Side-chain substitutions in an antibody Fv modelled against a ThiS family protein

The target is a ThiS family protein from Planctomycetaceae, with the sequence: MPRVFIPPHVRRLVDGQKQIEVEGSTVEKLVSNLDAQYPGVREVLCLDGALKPGLAVAVDGSMSNRGLHQSVKQESEVHFLPAVGGG

The starting antibody Fv, numbered sequentially along each chain, is: VH: QVQLVESGGGVVKPGGSLRVSCVVSGFTFSSYDMHWVRQAPGKGLEWVSSINDDGSSTNYAESVKGRFTISRDNAKNSLYLQMNSLRAEDTAVYYCAREYDPITDYQFNHPWGQGTLVTVSS VL: QAVVTQPPSVSGAPGQRVIISCTGSGSNIGSHLTAHWYQQLPGTAPKLLIYGSSLRLSGVPDRFSGSKSGTSASLAITGLQAEDEADYYCQSDLNDMTSVFGGGTKLTVL

All structures and effects on binding described here come from structure prediction, so they are plausible estimates rather than measurements.

The first mutant combines VH D53R with VL G52V, and predicted affinity decreases sharply. In the starting design, VH D53 in CDR-H2 forms a salt bridge with target R12, while VL G52 in CDR-L2 lies just within reach of target F5, E77 and H79. The mutant cannot be placed reliably on the target, so its contacts are unknown. Arginine may repel target R12, and valine may crowd a spot where glycine needs little room, but the two effects cannot be separated. The starting design remains the template, the best design so far, on which each new mutant is built.

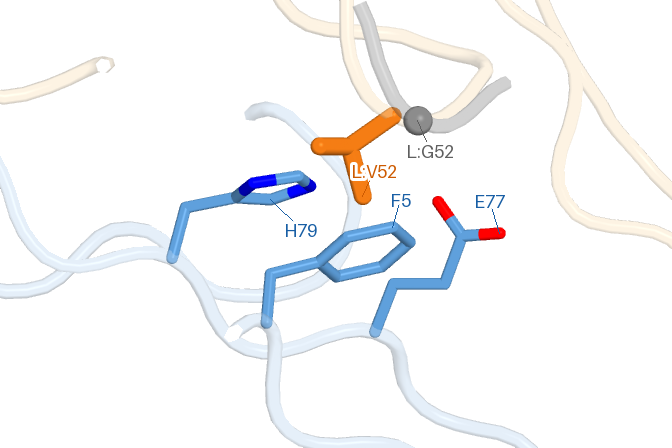
VL G52V laid onto the earlier design's pose near target F5, E77 and H79, with the old side chain in gray, the new one in orange and target residues in blue. Each close-up shows one of several predicted models, with close polar atoms joined by dashes; the text follows the consensus of the predictions, so the two can differ.

VL S31T leaves predicted affinity about the same. Both serine and threonine at this CDR-L1 position only graze target R3 and E21, so the added methyl group apparently finds little to pack against. The template is kept.

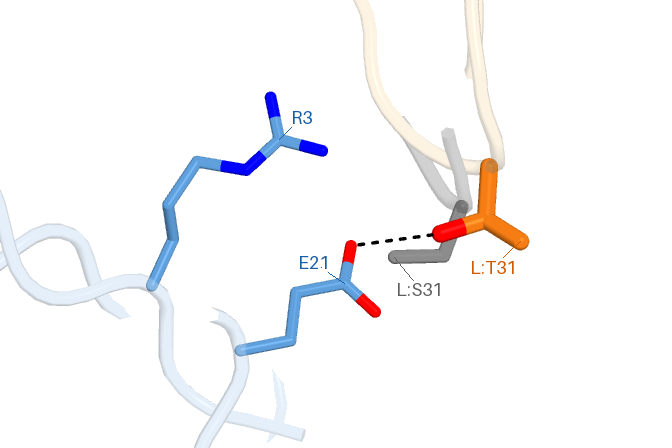
VL S31T beside target R3 and E21.

With VH I103M and VL H32N together, the modelled interface improves. In CDR-H3, isoleucine rests against target P7, L55 and F80, whereas methionine contacts target L55, L81 and P82. Its longer, unbranched side chain may adapt more easily to this nonpolar patch. In CDR-L1, asparagine retains the histidine's packing against target R3 and adds a backbone hydrogen bond to it. Either mutation could account for the gain, and both enter the template.

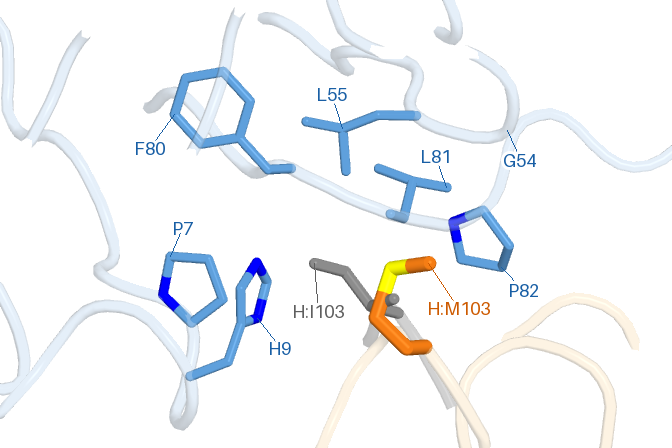
VH I103M among target P7, L55, F80, L81 and P82.

VL L55Y is computed to be strongly unfavorable. The leucine, in CDR-L2, lies against target H79 and L81, and no dependable arrangement of the complex emerges with tyrosine. One reading is that the large, rigid ring does not fit the space that leucine fills. The mutation is discarded.

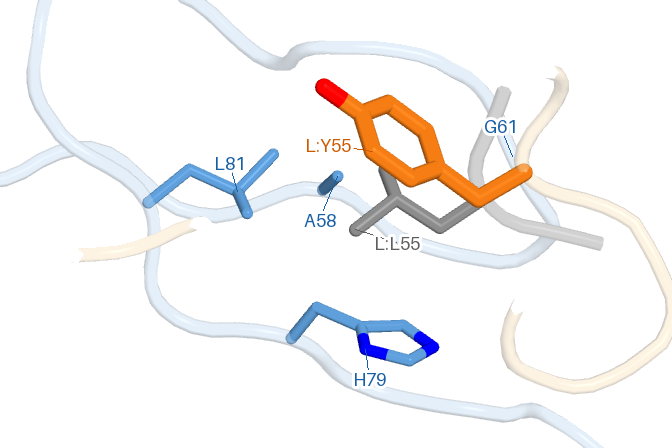
VL L55Y with target A58, G61, H79 and L81.

At the same position, VL L55E makes the modelled interaction much weaker. Again the placement is too uncertain for new contacts to be assigned. Glutamate would bring a charge into the leucine's contact with target H79 and L81, where shedding water is likely to be costly. Together with the tyrosine result, this suggests that both shape and nonpolar character matter, and the template keeps leucine.

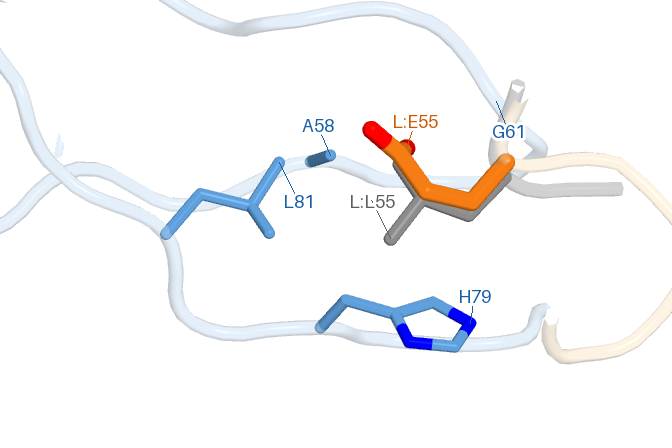
VL L55E with target A58, G61, H79 and L81.

The next mutant carries VL S54L, and predicted affinity increases. The CDR-L2 serine contacts target D60 and forms hydrogen bonds to the backbone of target G61 and to target E77. Leucine gives up these side-chain bonds, but preserves a bond from its own backbone to target E77 and packs against both acidic residues. Elsewhere, VH D33 gains a salt bridge with target R11, and VL T34 and VL D93 gain contacts with target Q19, while VH E99 loses its packing against target R11 and its salt bridge with target K18. Acidic side chains have nonpolar carbons too, and covering them may outweigh hydrogen bonds that water could also supply. VL L54 joins the template.

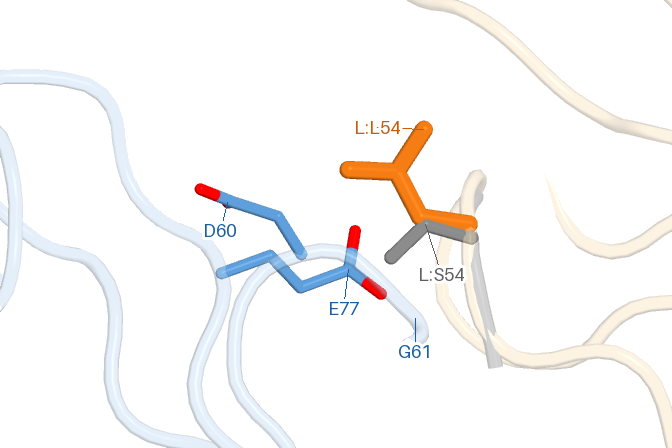
VL S54L beside target D60, G61 and E77.

When VH D53S is paired with VL L54V, the modelled interface deteriorates markedly. Serine makes no stable target contact, and the salt bridges from both VH D53 and its neighbor VH D54 to target R12 disappear. Valine touches target D60, G61 and E77 but lacks the backbone hydrogen bond to the last of these. Lost charge pairing is a plausible cause, although the shorter, beta-branched valine may also contribute. Neither mutation is retained.

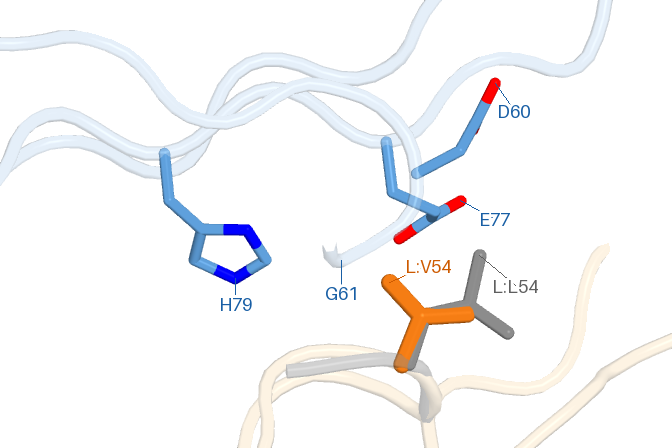
VL L54V near target D60, G61, E77 and H79.

The combination of VH D101T and VL L33V is computed to be roughly neutral. Threonine in CDR-H3 sits against target P8 as aspartate does, which suggests that this contact needs no charge. In CDR-L1, leucine only brushes target R3, and valine has no persistent contact. Several contacts are exchanged elsewhere without evident net benefit, and the template stays as it is.

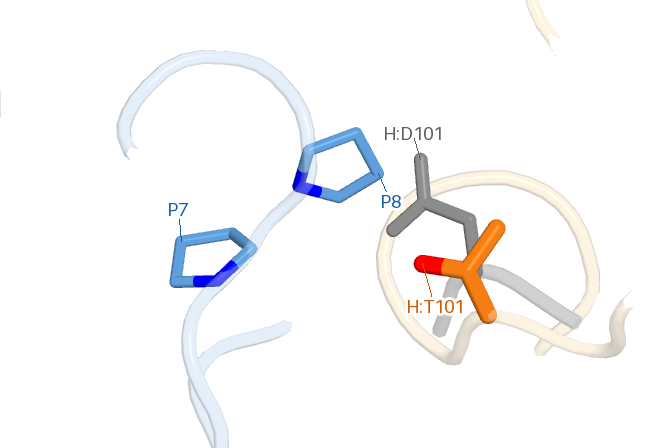
VH D101T beside target P7 and P8.

With VL G52K, predicted affinity decreases greatly. Lysine packs against target F5 and H79, which glycine scarcely reaches, and some contacts form elsewhere. However, the salt bridges from VH D33 to target R11 and from VH D54 to target R12 are lost, as is the backbone hydrogen bond from VL N32 to target R3. A side chain here may shift the whole Fv on the target, an interpretation also consistent with the earlier mutant containing VL G52V. The template keeps glycine.

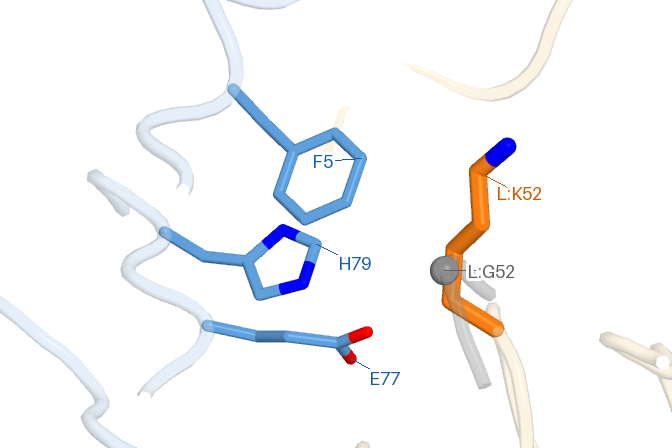
VL G52K with target F5, E77 and H79.

For VL L55D, the modelled interaction gets far weaker. Like tyrosine and glutamate, aspartate yields no trustworthy placement. Being short and charged, it is presumably a poor substitute for leucine against target H79 and L81, and it is not adopted.

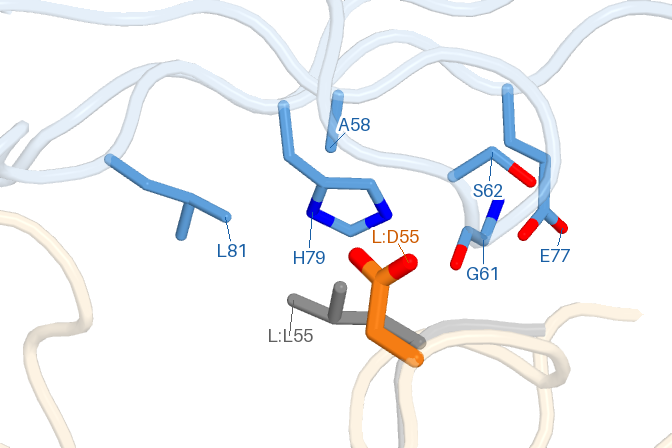
VL L55D among target A58, G61, S62, E77, H79 and L81.

VH P102F, in CDR-H3, is computed to be highly unfavorable. Proline contacts target L81, and phenylalanine reaches target H79 as well. Although VH E99 regains its salt bridge with target K18, VL L54 loses its backbone hydrogen bond to target E77, VH D33 its salt bridge with target R11, and VL D93 its hydrogen bond to target Q19. The ring may intrude on surface already used by VL, or the loop may depend on the rigidity of proline. The template is unchanged.

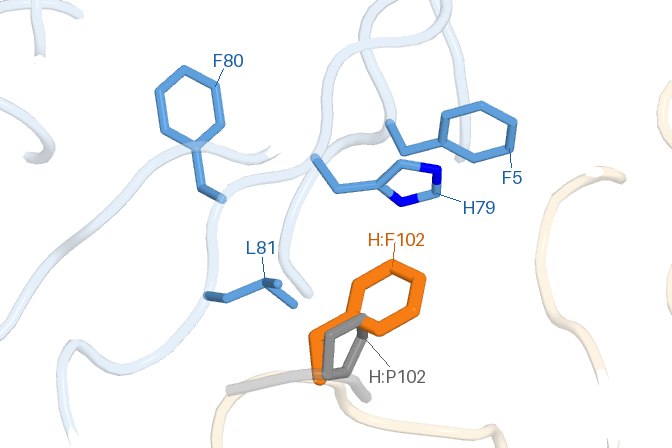
VH P102F near target F5, H79, F80 and L81.

After VH H35D, the modelled interaction is about as strong as before. The CDR-H1 histidine makes only marginal contact with target K18, and aspartate forms no lasting contact despite its complementary charge. An acid in the general vicinity of a lysine does not guarantee a salt bridge. The mutation is not carried forward.

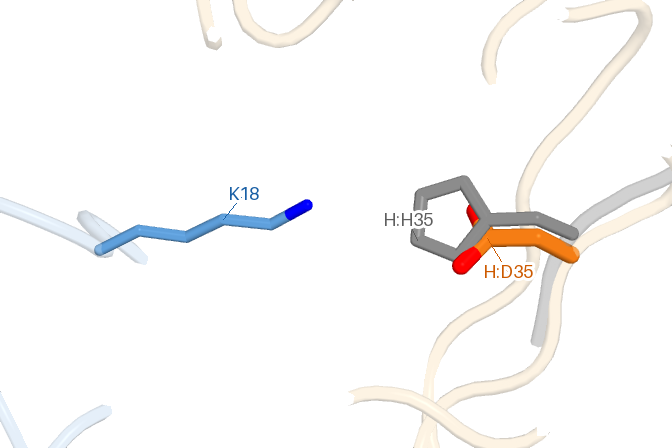
VH H35D with target K18.

On introducing VH M103W, predicted affinity decreases. Methionine contacts target L55, L81 and P82, whereas tryptophan spreads over target P7, H9, L45, L55 and F80. Like the original isoleucine, it lacks the packing against target L81 and P82, so the location of the contact may matter more than its breadth. VL K68 also trades its hydrogen bond to the backbone of target E75 for a salt bridge with target E77. Methionine stays in the template.

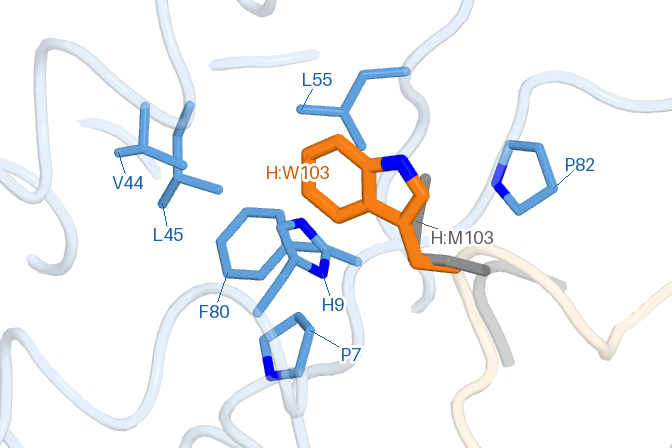
VH M103W among target P7, H9, L45, L55, F80 and P82.

VH D54L has little effect on predicted affinity. The aspartate's salt bridge with target R12 gives way to a glancing contact, while VH E99 gains packing against target R11 and a salt bridge with target K18. These gains may compensate, or VH D53 may be a sufficient partner for target R12. The template retains aspartate.

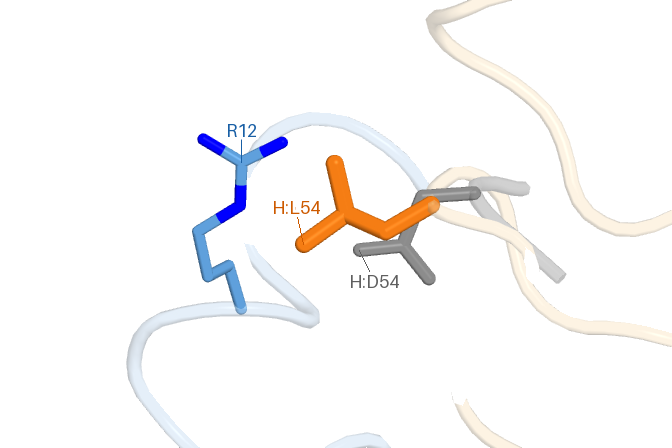
VH D54L beside target R12.

With VH Y100F, the modelled interaction gets stronger. The CDR-H3 tyrosine has no consistent target contact, and phenylalanine only just reaches target P8, so direct contacts do not explain the result. Nearby, VH P102 gains packing against target P7, and VH Y106 against target M63 and P82, although VL T34 loses packing against target Q19. Removing the hydroxyl may let the loop settle more closely onto these nonpolar residues. VH F100 becomes part of the template.

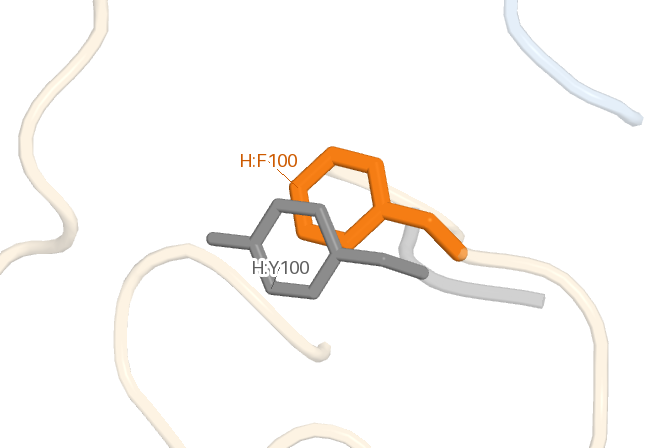
VH Y100F, with no target residue close enough to be drawn.

VL N32Q is computed to make no appreciable difference. Glutamine preserves the backbone hydrogen bond to target R3, which need not depend on side-chain length, and adds a contact with target E75 that brings no evident benefit. Asparagine is kept.

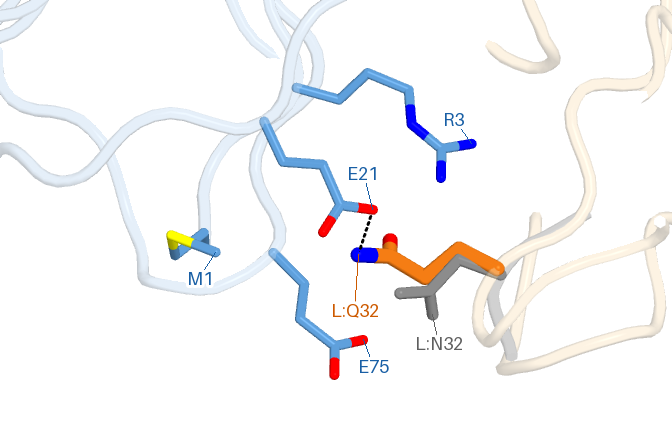
VL N32Q near target M1, R3, E21 and E75.

The best design overall carries VH Y100F, VH I103M, VL H32N and VL S54L, and its predicted affinity is much higher than that of the starting Fv. Its interface is modelled with confidence, and its sequence is: VH: QVQLVESGGGVVKPGGSLRVSCVVSGFTFSSYDMHWVRQAPGKGLEWVSSINDDGSSTNYAESVKGRFTISRDNAKNSLYLQMNSLRAEDTAVYYCAREFDPMTDYQFNHPWGQGTLVTVSS VL: QAVVTQPPSVSGAPGQRVIISCTGSGSNIGSNLTAHWYQQLPGTAPKLLIYGSLLRLSGVPDRFSGSKSGTSASLAITGLQAEDEADYYCQSDLNDMTSVFGGGTKLTVL

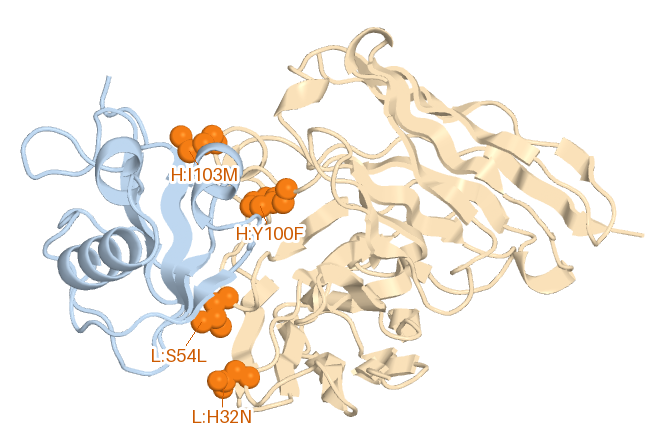
The whole final complex, with the target in pale blue, the binder in pale orange and the side chains that differ from the start as orange spheres.

Taken together, the predictions favor a binder that covers the target's nonpolar strand surface with closely fitting side chains. Target L55, M63, L81 and P82 are covered between the flexible VH M103 and the aromatic VH Y106, with proline at VH 102 and phenylalanine at VH 100 probably helping to shape the loop. VL Y51 and VL L55 together cover target F5, H79 and L81, and leucine is strongly preferred at VL 55 over every alternative tried. The same region favors glycine at VL 52 and leucine over serine at VL 54, against target D60 and E77.

Around this core, the favored design presents acids to the target's arginines, with VH D33 and VH E99 at target R11 and VH D53 and VH D54 at target R12, although VH D54 appears replaceable. Small polar residues at VL 32 and VL 34 supply hydrogen bonds to target R3, the latter also to target Q19. The predictions argue against an acid or tyrosine at VL 55, added bulk at VL 52, and large aromatic rings at VH 102 or VH 103. They also caution against removing the acid at VH 53, though that change is only seen alongside a second mutation. A larger side chain often touches more of this target, but those extra contacts do not by themselves increase predicted affinity.